A leucine at the end of a short helix is the landmark of this site on 7,8-dihydroneopterin aldolase, a folate-pathway enzyme, here from Sphingobacteriaceae. The starting antibody Fv gathered heavy-chain side chains around that leucine and the isoleucine before it, while the light chain reached both the helix and a nearby lysine-bearing loop.

Target sequence: MGSFKQKIALTNARFFAFHGYYPEEQILGNEFFVDISCTLTDFIKTDDTLTDTLNYESLYKVAKDEMAVPKKLLETVVGNILQRIQRDFPAIDEIDVTLKKNNPPFGGDITQATVSLHWKKDDSRHK

Starting Fv: VH: QVQLVQSGAEVKKPGSSVKVSCKASGYDIEEYLISWVRQAPGQGLEYLGIILVSKGRTNYNEKFKGRVTITADKSTSTAYMELSSLRSEDTAVYYCARILPRGEDDEGGFDVWGQGTMVTVSS VL: DVVMTQSPLSLPVTLGQPASISCRSSQSVVDDDGVILLYWFQQRPGQSPRRLIYELSNRASGVPDRFSGSGSGTDFTLKISRVEAEDVGVYYCMQNFRRPITFGQGTKLEIK

This is the structural model for those sequences.
């Protein structure tokens, strides 16, 4: 008997937002991209309704809400997105969140800074 | 003494542009941001946008996007605001104001204001 | 945009009496350090605005101690303990947490 893995993802959702460690970043803003990937193991959809399915609009709303409130650290934003998905969609077995910041204020040729967070249910304690 | 001194009053026709200057003295303009705020006759204050003078980076109120341009000339310690496609509703006093980036005890807000520049748009 | 709603819009006051101006934000203006990014400005007749209060309750330099700011949640208050003739003008609240920066409509303080 095989098992199913369903993956639902939001990819390169674009936001102009005001996260940043440097004070002027929270005034001027930067371009960001958000990736969210969710995995459900052994889930089988048996009817054609939205009531039992995590959908792209739900992921976008989480991202939109969290990107609207300025934070100093990108890690905080990513953590908040992930925790809200865990809370709102308890059937999910794995979550990946990536936040990409374009043109960070480090100078030079750096075009993008990235923070990612991965979570997996019941296997996160492999140590 | 910290001062912001603005250019004089202007009368403009609808559809034209206006450029208001804001000359800073008594501090290093590169250490602060300059913002522009307007006030129509008998009305409240309305934020237009802001510039980080050291890097020339700007942020604009979306209401004015495409019509407002904020620039600065570090060598003359002067910021500029240009508003294009003028309408009668743009008749207002235009202020520049200095703002600190948020930090320990200097926590933003507009601490020093220019004297204002009346811009009248009439046919 | 965060809507800043002031009340009253017109405030006639007898000299020497207290005055109180209300400001409400449509959304939180509190950062992740717990700092409330709410500001008060005074505009005397024919003058530029002047910063009175920064970050909810801190008086700007040169502002008399009869001015105080307070509040919690989304409800904020500017108080003048004893109104003086020089206090005539329009008072604005402002939030500086979310973009764009937004002001209240103003409260015109007048002496009866």
């Amino acid at each position: 008997m095989g098992s199913f893995k369903q993956k639902i993802a939001l990819t390169n959702a674009r936001f102009f937002a005001f996260h940043g460690y440097y004070p002027e970043e929270q005034i001027l803003g930067n371009e960001f991209f958000v990736d969210i990937s969710c995995t459900l193991t052994d889930f089988i959809k048996t009817d054609d309704t939205l009531t039992d399915t995590l959908n792209y609009e739900s992921l976008y709303k989480v991202a939109k809400d969290e990107m609207a409130v300025p934070k100093k650290l990108l890690e905080t934003v990513v953590g908040n997105i992930l925790q809200r998905i865990q809370r709102d969609f308890p059937a999910i077995d794995e979550i990946d969140v990536t936040l990409k910041k374009n043109n960070p204020p480090f100078g030079g040729d750096i075009t993008q800074a990235t923070v990612s967070l991965h979570w997996k249910k019941d296997d996160s304690r492999h140590k | 003494q910290v001062q912001l001194v603005q250019s004089g009053a202007e009368v403009k026709k609808p559809g034209s542009s206006v450029k208001v200057s804001c000359k800073a003295s008594g501090y290093d303009i590169e250490e602060y941001l300059i913002s522009w705020v307007r006030q129509a006759p008998g009305q409240g204050l309305e934020y237009l946008g802001i510039i980080l003078v050291s890097k020339g980076r700007t942020n604009y109120n979306e209401k004015f996007k495409g019509r407002v341009t904020i620039t600065a000339d570090k060598s003359t310690s002067t910021a500029y605001m240009e508003l294009s496609s003028l309408r009668s509703e743009d008749t207002a006093v235009y202020y520049c104001a200095r703002i600190l980036p948020r930090g320990e005890d200097d926590e933003g807000g507009f601490d020093v204001w220019g004297q204002g520049t009346m811009v009248t748009v009439s046919s | 945009d965060v809507v800043m709603t002031q009340s009253p819009l017109s405030l006639p006051v007898t000299l020497g009496q207290p005055a109180s101006i209300s400001c409400r934000s449509s959304q939180s203006v509190v950062d992740d350090d717990g700092v409330i990014l709410l500001y008060w400005f005074q505009q005397r007749p024919g003058q530029s605005p002047r910063r009175l209060i920064y970050e909810l309750s801190n008086r700007a330099s040169g502002v008399p101690d009869r001015f105080s700011g307070s509040g919690s949640g989304t409800d904020f208050t500017l108080k003048i303990s004893r109104v003086e003739a020089e206090d005539v003008g329009v008072y604005y609240c402002m939030q500086n947490f979310r973009r764009p920066i937004t002001f209240g409509q103003g409260t015109k303080l007048e002496i009866k």

All structures and changes in binding below were computed, and none was measured. Numbering is sequential along each chain and follows no antibody scheme. Each variant was compared with the parent, meaning the best design up to that point.

## Variant 1: light R99→W

Light R99, in CDR-L3, lay against target F18 and I27 and hydrogen-bonded to the backbone of Q26 and I27. With tryptophan there, the modelled interface deteriorated sharply. The variant could not be placed reliably on the target, so its contacts are unknown. A bulky, rigid ring may be a poor fit beside this polar stretch of backbone.

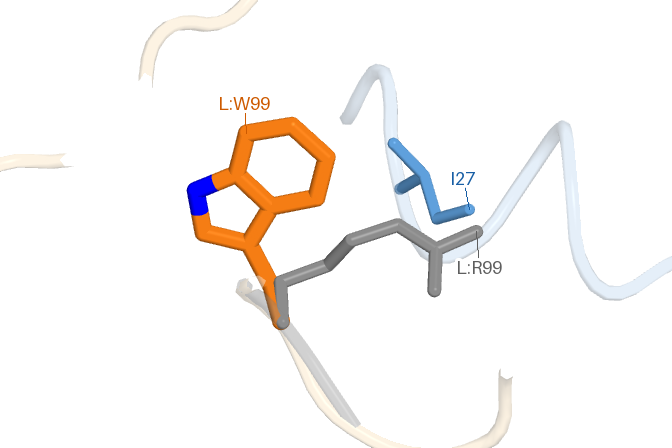
Light R99→W near target I27, with the old binder laid onto the new pose, the old side chain gray, the new one orange and the target blue. The close-ups each come from a single predicted structure, whose polar contacts are dashed; only those that persist from model to model count as bonds in the text.

## Variant 2: heavy I50→V

In CDR-H2, heavy I50 touched target I27. Shortening it to valine was predicted to boost binding, and this variant became the parent. V50 still touched I27, so the contacts do not explain the gain, though having one carbon fewer may have eased a tight fit.

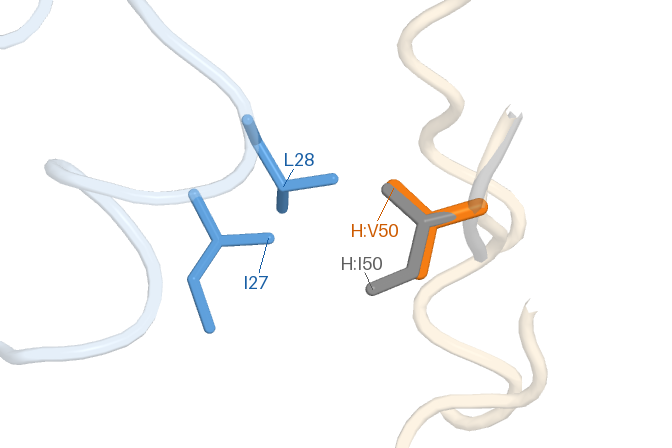
Heavy I50→V beside target I27 and L28.

## Variant 3: heavy P101→V

Heavy P101, in CDR-H3, rested on target P23. Predicted binding was essentially unchanged by valine, and proline stayed. V101 only grazed P23, which suggests that this contact contributed little.

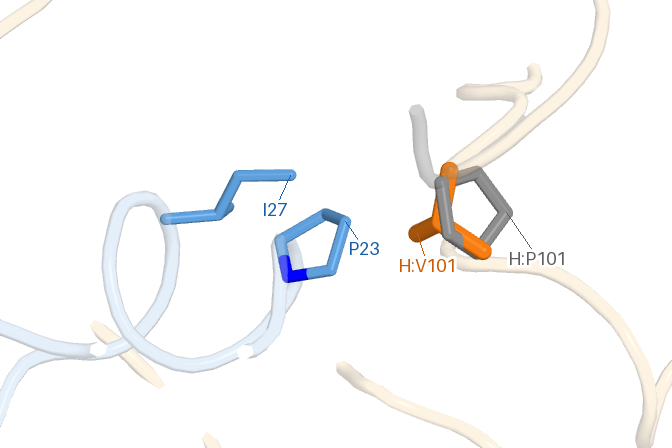
Heavy P101→V with target P23 and I27.

## Variant 4: light N96→S

Light N96, in CDR-L3, had no lasting contact with the target. Serine left the modelled interface about as good as before, and the parent was retained. S96 made no steady contact either, the likely reason that the swap mattered so little.

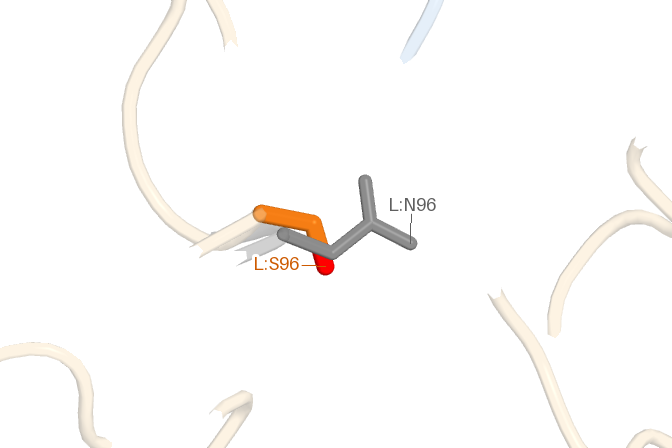
Light N96→S, with no target residue near enough to be drawn.

## Variant 5: light R99→K

This mutation replaced the arginine that touched target F18 and I27 and bonded to the Q26 and I27 backbone. It was predicted neither to stabilize nor to destabilize the complex appreciably, and was not kept. Lysine preserved the packing and the bond to Q26 but lost the bond to I27. Arginine's particular hydrogen-bonding pattern therefore seemed dispensable.

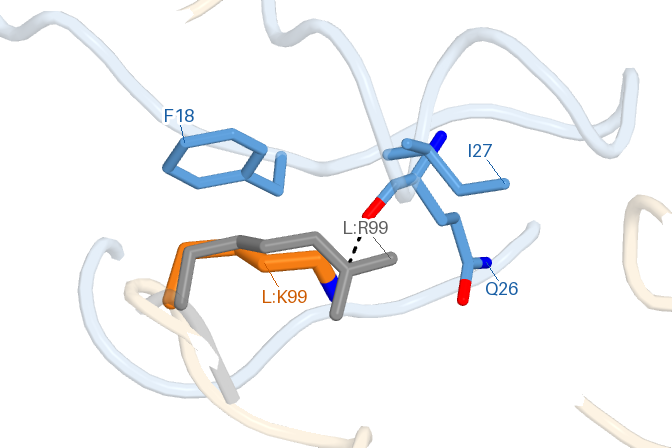
Light R99→K against target F18, Q26 and I27.

## Variant 6: heavy R57→K

Heavy R57, in CDR-H2, leaned on target L28 and hydrogen-bonded to the G29 backbone. With lysine, predicted binding stayed roughly level, so arginine remained. K57 reproduced both interactions and added a hydrogen bond to target N30. Such a bond has to compete with water, which may be why it brought no clear benefit.

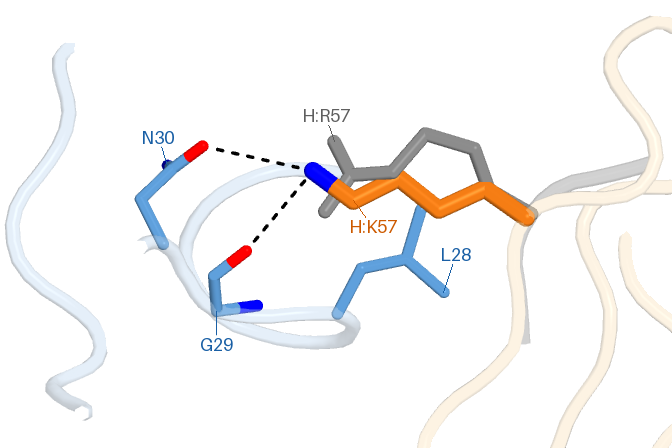
Heavy R57→K alongside target L28, G29 and N30.

## Variant 7: heavy L33→W

In the parent, heavy L33 of CDR-H1 contacted target I27 and L28. Tryptophan was predicted to diminish binding and was dropped. The ring touched E24 and I27 but no longer L28. Elsewhere, heavy K55 gained a salt bridge to target E24, and light R99 lost its packing against I27. The larger side chain probably disturbed the fit around the hydrophobic pair by more than the salt bridge could repay.

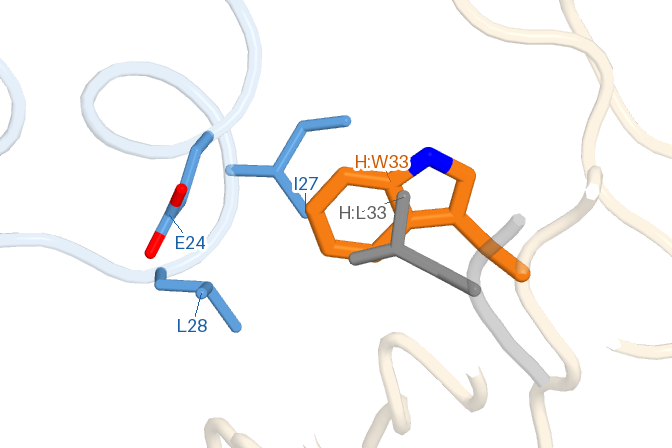
Heavy L33→W among target E24, I27 and L28.

## Variant 8: light R99→Q

Light R99 still lay on target F18 and I27, bonded to the backbone of Q26 and I27. The modelled interface improved with glutamine, which was carried forward. Q99 kept the packing and the bond to the I27 backbone while giving up the one to Q26.

Taken with the tryptophan and lysine results, this suggests that the position suits a slim, flexible hydrogen-bond donor and needs no positive charge. A neutral amide may cost less to bury against hydrophobic residues than arginine or lysine does.

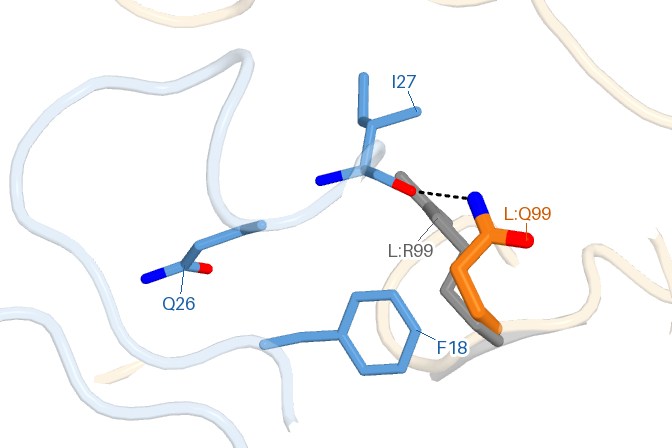
Light Q99 in place of R99, with target F18, Q26 and I27.

## Variant 9: heavy N59→T / light F97→S

Heavy N59 touched target F18 and L28 and hydrogen-bonded to the L28 backbone, while light F97 covered target V69 and P70. Together the mutations were predicted to destabilize the complex severely, and neither was kept.

T59 held on to both interactions with L28 but lost F18, and S97 merely brushed P70. Stripping the aromatic cover from a hydrophobic patch is a plausible cause, but neither mutation was tried alone, so the blame cannot be assigned.

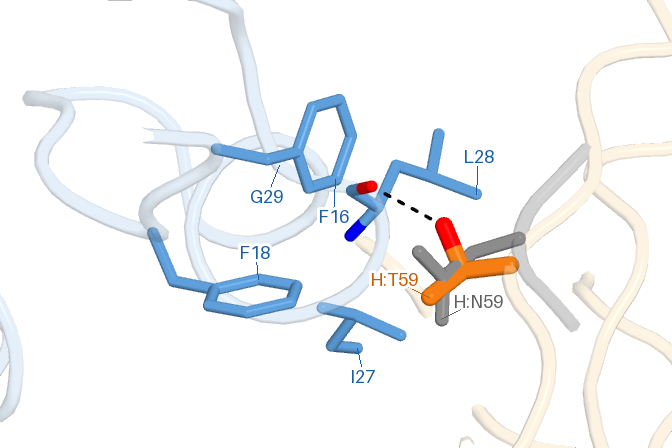
Heavy N59→T with target F16, F18, I27, L28 and G29.

## Variant 10: light R98→Y

Light R98 hydrogen-bonded to the backbone of target A68 and sat against P70. Predicted binding was improved by tyrosine, making this the new parent. Y98 kept the P70 contact without the hydrogen bond. Meanwhile heavy R102 gained a hydrogen bond to target Q26, and heavy N59 lost touch with F18. Aromatic rings often pack well on proline, which could explain the gain, although the shifts in the heavy chain may also have contributed.

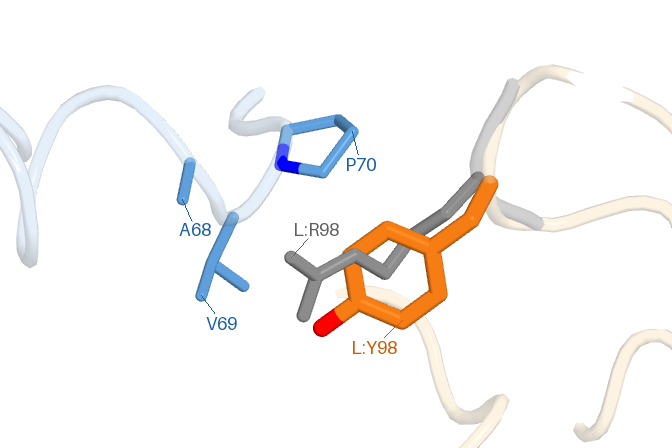
Light R98→Y next to target A68, V69 and P70.

## Variant 11: heavy R57→V / heavy R102→Y

Heavy R57 touched target L28 and bonded to the G29 backbone, and heavy R102 bonded to Q26. Replacing both left predicted binding about where it was, so the parent stood. V57 retained only the L28 contact, and Y102 settled against target E24. Either the lost hydrogen bonds were worth little or the new packing offset them.

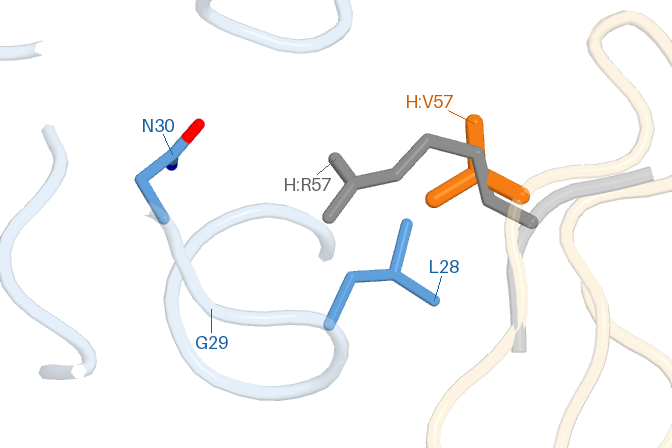
Heavy R57→V near target L28, G29 and N30.

## Variant 12: heavy I99→F / light N96→S

Heavy I99, in CDR-H3, scarcely reached target I27, and light N96 had no steady partner on the target. The pair was predicted to stabilize the complex, and both mutations went into the parent.

Heavy F99 now packed against I27, and light S96 just grazed it. The hydrogen bond from light Q99 to the I27 backbone, which had lapsed in the parent, returned, while heavy R102 lost its bond to Q26. Since the serine alone had been neutral in an earlier parent, phenylalanine filling space beside I27 is the likelier cause, though a joint effect cannot be excluded.

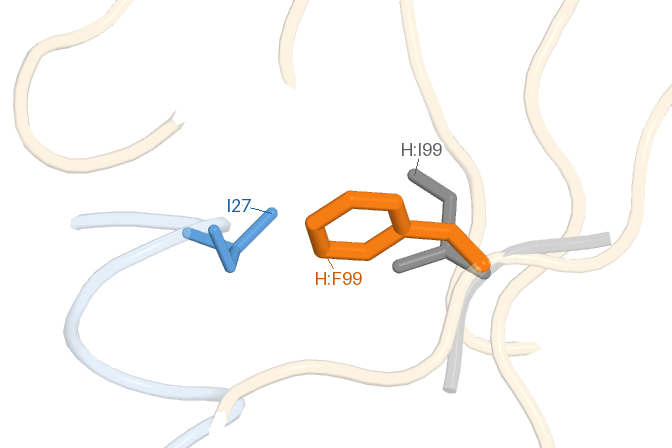
Heavy I99→F beside target I27.

## Variant 13: heavy G103→D

Heavy G103 made only glancing contact with target P23. The modelled interface was no better or worse to speak of with aspartate, and glycine stayed. D103 formed no lasting contact, so its charge presumably had nothing on the target to act on.

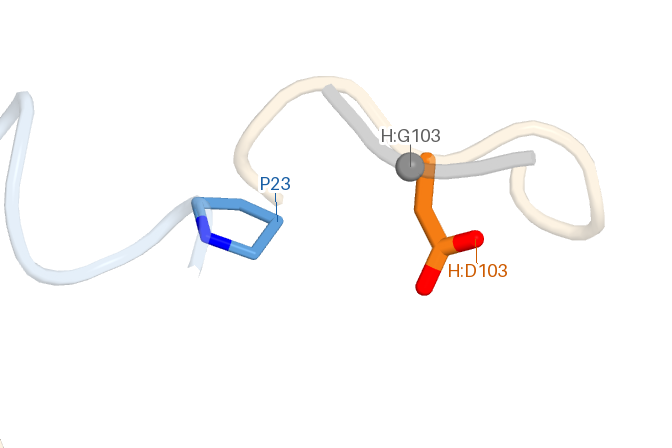
Heavy G103→D near target P23.

## Variant 14: heavy K55→L

Heavy K55, in CDR-H2, had no consistent target contact in the parent. Leucine made little difference to predicted binding and was not adopted. L55 reached target P105 and F106, heavy L33 picked up E24 and I27, and heavy R57 gained a hydrogen bond to N30. These additions do not explain the flat result, and they show that a busier interface need not be a better one.

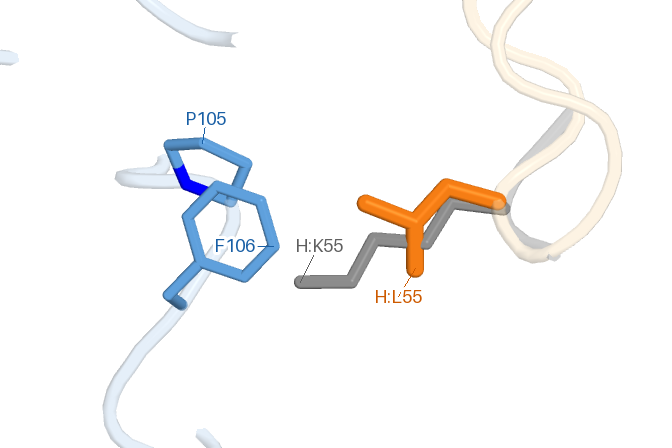
Heavy K55→L with target P105 and F106.

## Variant 15: light Y98→F

Light Y98 rested on target P70. Predicted binding was practically unchanged without its hydroxyl, and tyrosine was retained. F98 touched both V69 and P70, which suggests that the ring was the useful part of the tyrosine.

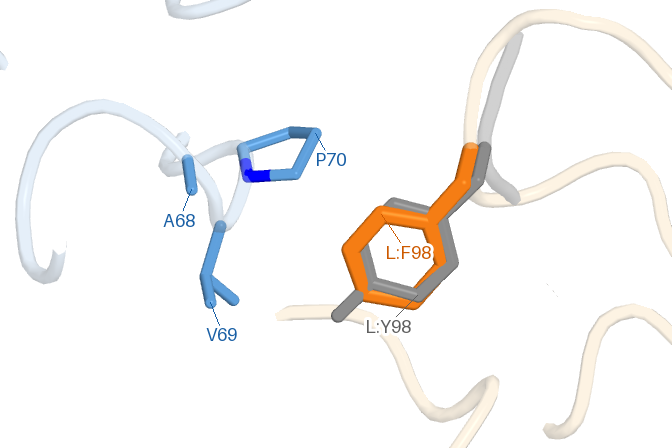
Light Y98→F against target A68, V69 and P70.

## The final design

The best design was variant 12, carrying heavy I50→V / I99→F and light N96→S / R98→Y / R99→Q. Its predicted binding was greatly improved over the start, and its interface was modelled with confidence.

Final Fv: VH: QVQLVQSGAEVKKPGSSVKVSCKASGYDIEEYLISWVRQAPGQGLEYLGVILVSKGRTNYNEKFKGRVTITADKSTSTAYMELSSLRSEDTAVYYCARFLPRGEDDEGGFDVWGQGTMVTVSS VL: DVVMTQSPLSLPVTLGQPASISCRSSQSVVDDDGVILLYWFQQRPGQSPRRLIYELSNRASGVPDRFSGSGSGTDFTLKISRVEAEDVGVYYCMQSFYQPITFGQGTKLEIK

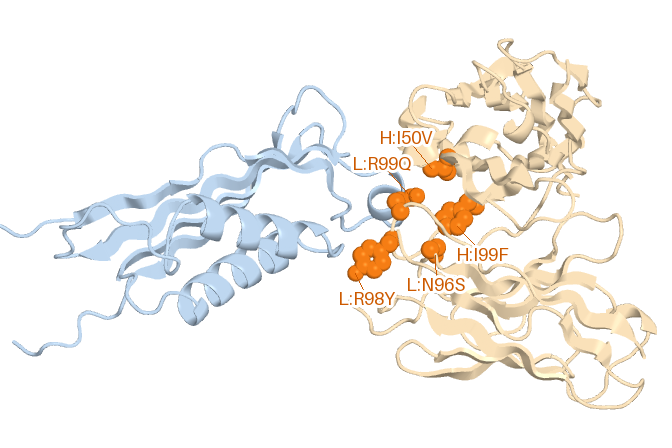
The whole final complex, with the target pale blue, the binder pale orange and the side chains that differ from the start as orange spheres.

## What this target wants

The predictions favor a snug hydrophobic fit around target I27 and L28. At I27 that meant a small valine at heavy 50 and, probably, an aromatic ring at heavy 99. L28 was held by heavy L52, R57 and N59, with the last two also bonding to the target backbone. At light 99, which lies against target F18 and I27, a neutral, slender hydrogen-bond donor did best.

On the target loop, the models favor aromatic cover for V69 and P70, with phenylalanine at light 97 and either tyrosine or phenylalanine at light 98. Light D32 and D33 met the target lysines K71 and K72, although those aspartates were never varied.

The predictions argue against tryptophan at light 99 or heavy 33, and against combining threonine at heavy 59 with serine at light 97. The mutations tried at heavy 55, 57 and 101 to 103 were tolerated but brought no predicted gain, even when they added contacts.